Sequence changes in an antibody Fv designed against a J domain-containing protein

The target is a J domain-containing protein from a Gammaproteobacteria bacterium: MMNLTQCYKILDIKGNEDLSKIKRAFIKVALKHHPDKTSNDLDSNQRFIEAREAYDNIMKFKKLTG

The starting Fv has heavy (HC) and light (LC) chains, each numbered sequentially: VH: QVQLVQSGAEVKKPGASVKVSCKASGYTFTDAYIHWVRQAPGQGLEWMGWIDAKSGGTNYAQKFQGRVTMTRDTSISTAYMELSRLRSDDTAVYYCARGLGKEVEFLEMILIYWGQGTLVTVSS VL: DIQMTQSPSSLSASVGDRVTITCRASQSIDSDLNWYQQKPGKAPKLLIYAADDLESGVPSRFSGSGSGTDFTLTISSLQPEDFATYYCQQFKSSPLTFGQGTKVEIK

All structures and binding outcomes here are computational predictions, and none has been measured.

1. Changing HC leucine 100 to isoleucine is predicted to be binding-neutral. Either residue at this CDR-H3 position rests against target Leu31 and His34 and makes a backbone hydrogen bond to His34. The two hydrophobic isomers appear interchangeable, and the starting design remains the parent sequence.

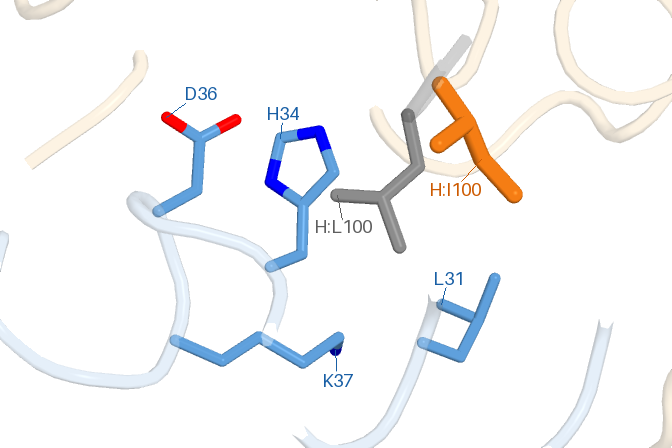
HC leucine 100 (gray) to isoleucine (orange), with target Leu31, His34, Asp36 and Lys37 in blue. Throughout, dashed lines are the polar contacts of just the one model drawn; the discussion ignores those that don't recur across predictions.

2. The expected effect of LC serine 31 to glutamate is that binding gets neither stronger nor weaker. The CDR-L1 glutamate stays against target Arg24 and adds a hydrogen bond to Ser20 and a salt bridge with Lys21. The cost of stripping water from these groups may offset the new bonds. Serine is retained.

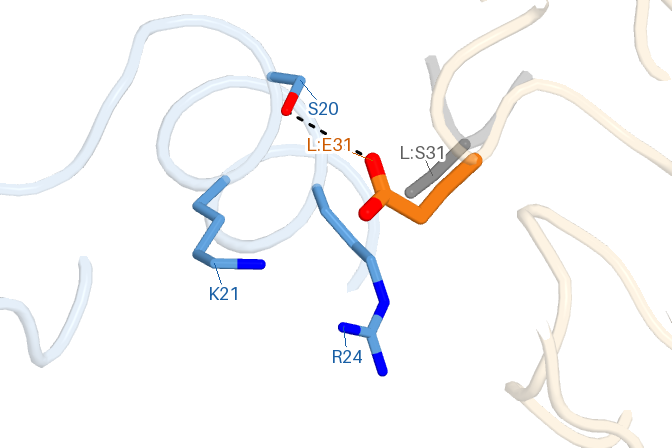
LC serine 31 to glutamate, beside target Ser20, Lys21 and Arg24.

3. The binder with HC tyrosine 113 changed to methionine matches the parent sequence in predicted binding. In CDR-H3, tyrosine only grazes target Lys37, and methionine has no lasting contact. Elsewhere, HC Arg98 gains a hydrogen bond to target His34, and target Ile27 exchanges contact with LC Ala50 for HC Ile110. These shifts seem to balance, and the change is dropped.

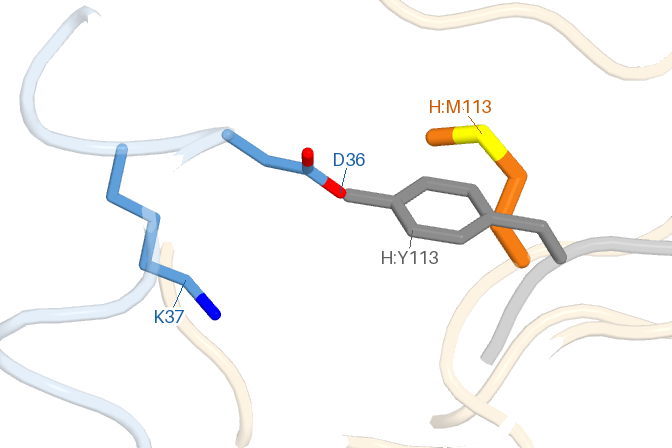
HC tyrosine 113 to methionine, near target Asp36 and Lys37.

4. Predicted affinity for LC aspartate 52 to serine is improved. In CDR-L2, a salt bridge with target Arg24 gives way to a hydrogen bond, and LC Ala50 loses contact with target Ile27. The contacts alone do not explain the gain, though a small hydroxyl may engage the arginine at a lower desolvation cost. This variant becomes the parent sequence.

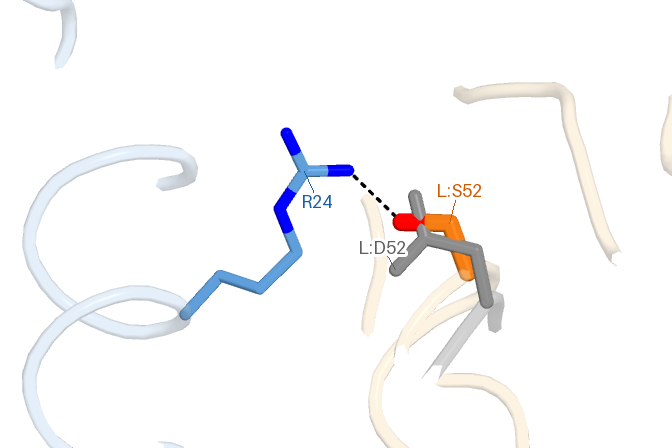
LC aspartate 52 to serine, with target Arg24.

5. With HC isoleucine 112 to valine and LC serine 56 to aspartate, modelled binding improves. In CDR-H3, isoleucine brushes target Leu31 and Lys37, and valine only Leu31. In CDR-L2, aspartate turns a marginal contact with Lys37 into a salt bridge, while LC Asp53 settles against target Lys28. Charge pairing is a plausible cause, but neither change is tested alone. Both are carried forward.

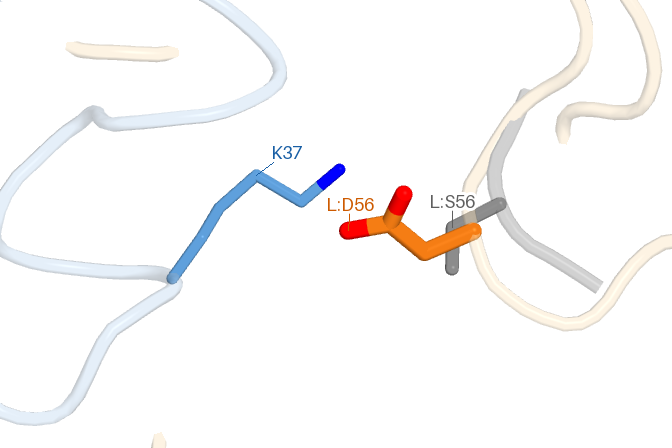
LC serine 56 to aspartate, with target Lys37.

6. The HC glycine 57 to asparagine variant is no different from the parent sequence in computed binding. Neither residue at this CDR-H2 position keeps contact with the target, so the added amide presumably has no partner there. Glycine stays.

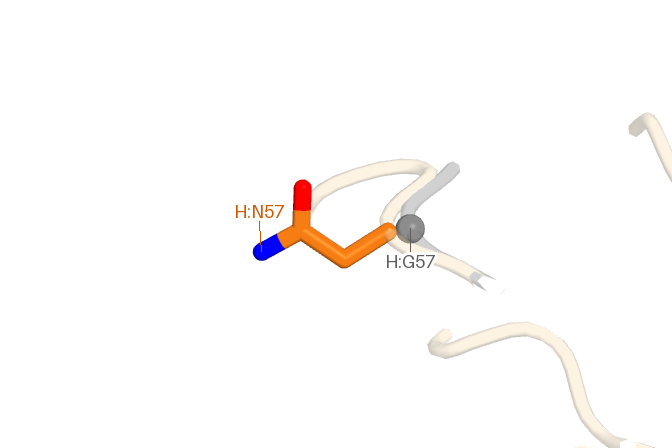
HC glycine 57 to asparagine, with no target residue near enough to draw.

7. Changing LC tyrosine 49 to methionine is predicted to hinder binding severely. This framework tyrosine lies across target Ile27, Lys28 and Leu31, whereas methionine reaches only Leu31. HC Leu107 also parts from target Ala30, and LC Ala50 loses its packing and backbone hydrogen bond with target Arg24. The broad, rigid ring probably covers the helix and supports its neighbours better than a flexible chain can. Tyrosine is kept.

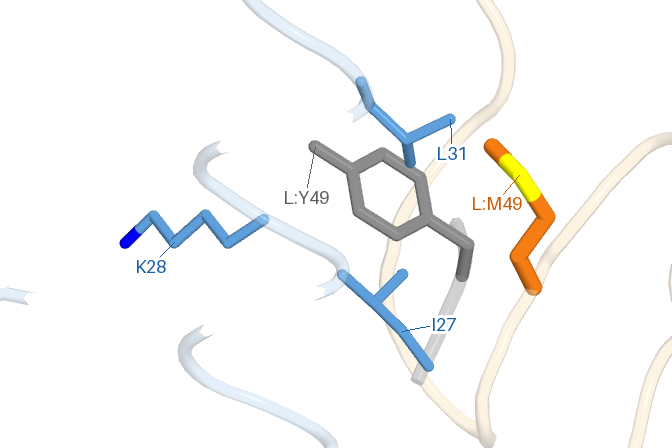
LC tyrosine 49 to methionine, beside target Ile27, Lys28 and Leu31.

8. The expected effect of LC aspartate 53 to serine together with LC serine 94 to glutamate is that binding stays about level. Position 53, in CDR-L2, gives up a salt bridge with target Arg24 and most of its contact with Lys28. Position 94, in CDR-L3, engages the target in neither form. Packing shifts elsewhere, with HC Leu107 and HC Ile110 replacing HC Leu100 on target Leu31, which may compensate. Neither change is adopted.

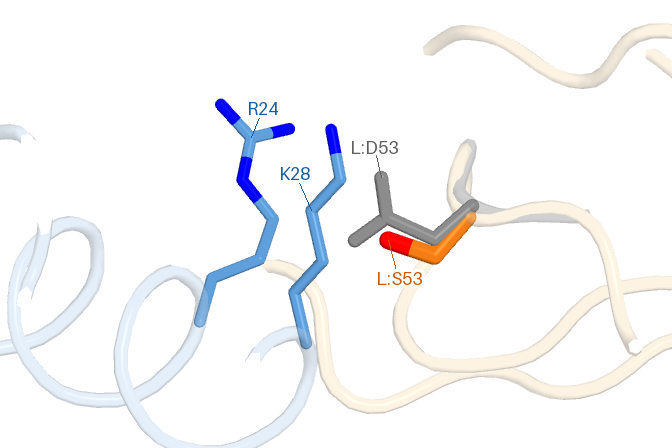
LC aspartate 53 to serine, with target Arg24 and Lys28.

9. The binder with HC leucine 100 to isoleucine and HC phenylalanine 106 to leucine is predicted to underperform the parent sequence. Isoleucine again preserves its position's contacts. At 106, also in CDR-H3, leucine holds target Lys23, Phe26 and Ile27 but no longer reaches Tyr55. HC Leu107 gains contact with target Phe48, while LC Lys92 approaches the like-charged target Lys23. Since isoleucine alone is neutral in variant 1, losing the aromatic ring is the likelier cause. Both changes are discarded.

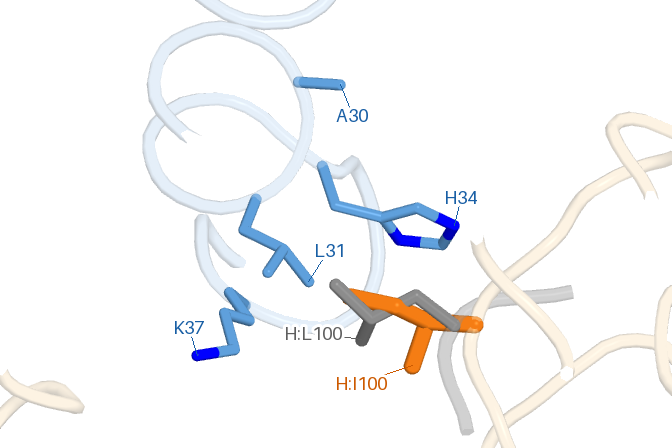
HC leucine 100 to isoleucine, among target Ala30, Leu31, His34 and Lys37.

10. Predicted affinity for HC leucine 100 to arginine is heavily compromised. Leucine nestles against target Leu31, His34 and Lys37, but the arginine variant cannot be placed reliably, leaving its contacts unknown. Given that isoleucine is tolerated, the site probably suits a compact hydrophobe better than a long cation near Lys37. Leucine remains.

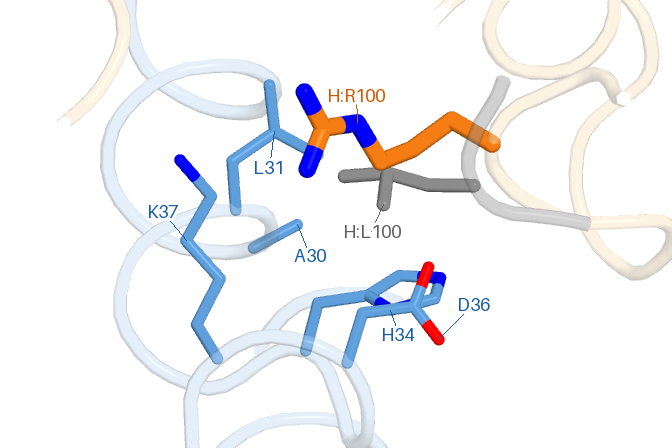
HC leucine 100 to arginine, with target Leu31, His34, Asp36 and Lys37.

11. With HC tyrosine 27 to arginine, modelled binding holds steady. The CDR-H1 tyrosine skims target Asp36, and arginine passes just as lightly over Pro35, Asp36 and Asn40. No salt bridge forms despite the opposite charges, suggesting that the position is too peripheral to contribute much. The parent sequence stands.

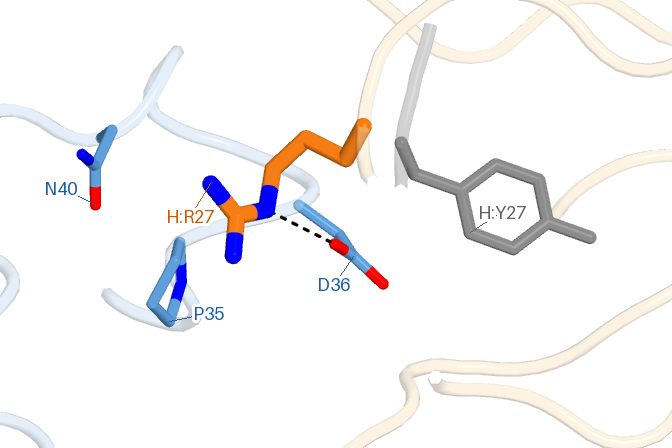
HC tyrosine 27 to arginine, near target Pro35, Asp36 and Asn40.

12. The HC valine 104 to glycine variant is computed to be a far weaker binder than the parent sequence. Valine presses against target Phe26 and Arg52, whereas glycine retains only a faint contact with Arg52. Removing the side chain probably uncovers nonpolar surface and may loosen CDR-H3. The change is rejected.

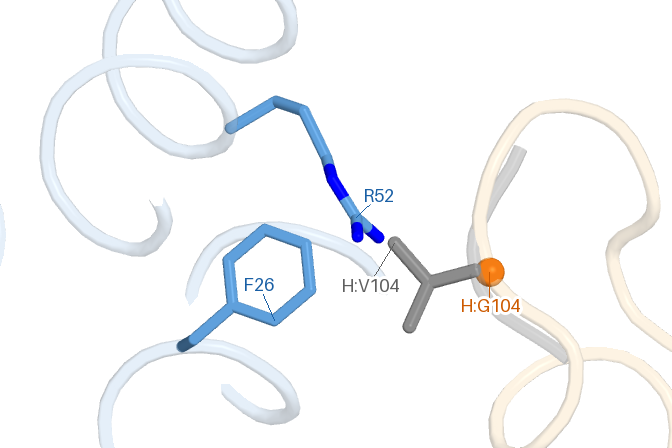
HC valine 104 to glycine, with target Phe26 and Arg52.

13. For this binder, HC glutamate 103 to threonine is predicted to be neutral. The backbone hydrogen bond from this CDR-H3 position to target Arg52 persists, and threonine adds another hydrogen bond to the same residue. A negative charge therefore seems dispensable here, although the parent sequence keeps its glutamate.

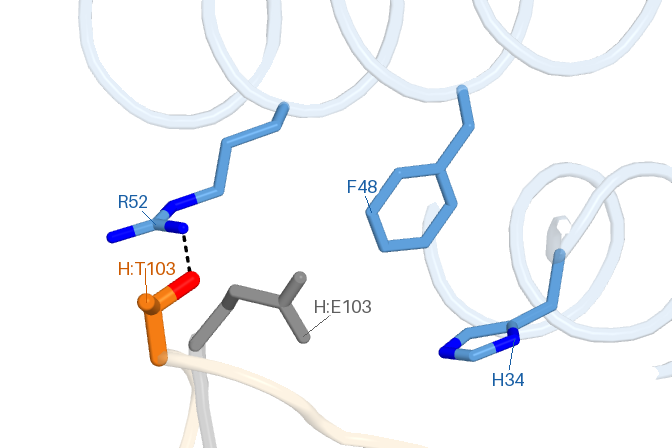
HC glutamate 103 to threonine, with target His34, Phe48 and Arg52.

14. The expected effect of LC aspartate 32 to glutamine is that binding gets much weaker. The CDR-L1 aspartate forms a salt bridge with target Lys23, while the glutamine variant yields no trustworthy arrangement of the complex. Loss of the charge pair is a reasonable inference, though the extra length could also matter. Aspartate is retained.

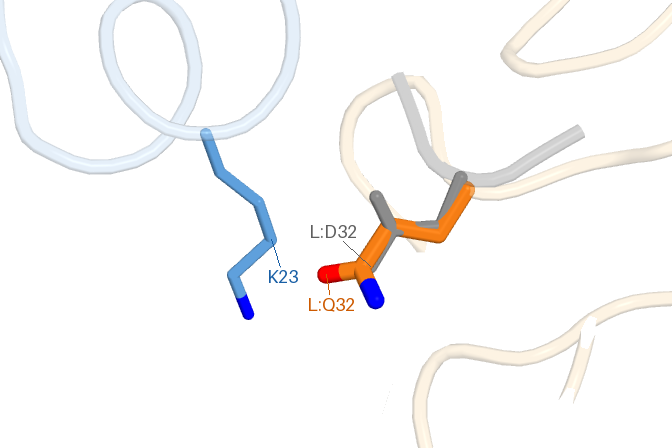
LC aspartate 32 to glutamine, with target Lys23.

15. The binder with HC valine 104 changed to tyrosine is predicted to outbind the parent sequence. Tyrosine maintains the packing against target Phe26 and Arg52, extends it to Tyr55 and Asp56, and hydrogen bonds to Asp56. The progression from glycine through valine to tyrosine suggests that this site rewards fuller coverage, perhaps helped by a polar tip. The change is carried forward.

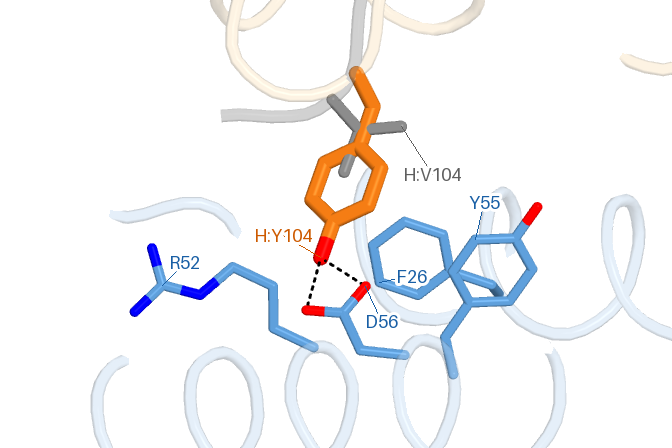
HC valine 104 to tyrosine, among target Phe26, Arg52, Tyr55 and Asp56.

16. Predicted affinity for HC arginine 98 to glycine combined with LC serine 52 to tryptophan is compromised. In CDR-H3, glycine forfeits the salt bridge with target Asp36 and makes no stable contact. In CDR-L2, tryptophan leans on target Arg24 where serine makes a hydrogen bond. Either polar loss could be responsible, and neither change is kept.

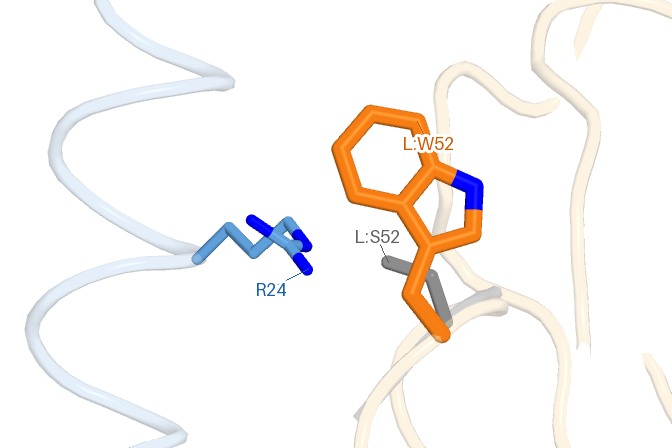
LC serine 52 to tryptophan, with target Arg24.

The best design overall is variant 15, which combines LC aspartate 52 to serine, LC serine 56 to aspartate, HC isoleucine 112 to valine and HC valine 104 to tyrosine. It is predicted to bind far better than the starting design, and its interface is modelled with confidence.

Its sequence is: VH: QVQLVQSGAEVKKPGASVKVSCKASGYTFTDAYIHWVRQAPGQGLEWMGWIDAKSGGTNYAQKFQGRVTMTRDTSISTAYMELSRLRSDDTAVYYCARGLGKEYEFLEMILVYWGQGTLVTVSS VL: DIQMTQSPSSLSASVGDRVTITCRASQSIDSDLNWYQQKPGKAPKLLIYAASDLEDGVPSRFSGSGSGTDFTLTISSLQPEDFATYYCQQFKSSPLTFGQGTKVEIK

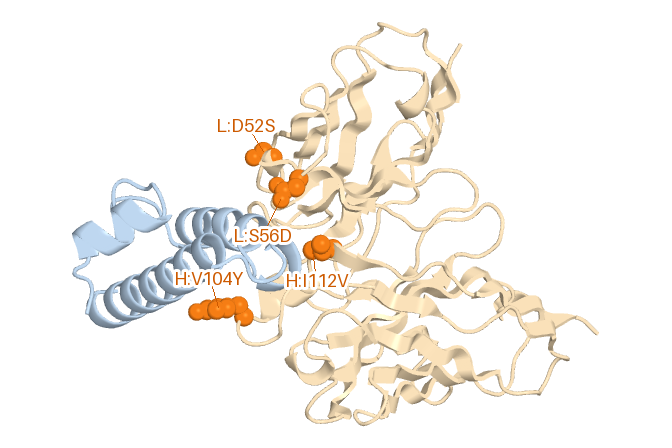
The final complex, with the target in pale blue, the binder in pale orange and the side chains that differ from the start as orange spheres.

Against this target, the predictions favor broad nonpolar coverage of the helical surface formed by Phe26, Ile27, Leu31 and Tyr55. Aromatic rings suit HC 104, LC 49 and probably HC 106, with HC Leu107 packed alongside, while HC 100 accepts leucine or isoleucine. Around this core, the models favor LC Asp32 opposite target Lys23 and a small neutral hydrogen-bonding residue at LC 52 opposite target Arg24. With less direct evidence, they support acids at LC 55 and 56 for target Lys37, and HC Arg98 for target Asp36.

The changes to avoid, by the same predictions, are replacing those rings with smaller or flexible side chains, placing arginine at HC 100, and exchanging the acid at LC 32 for glutamine. Added charge at the margins, as at LC 31 or HC 27, brings no computed benefit.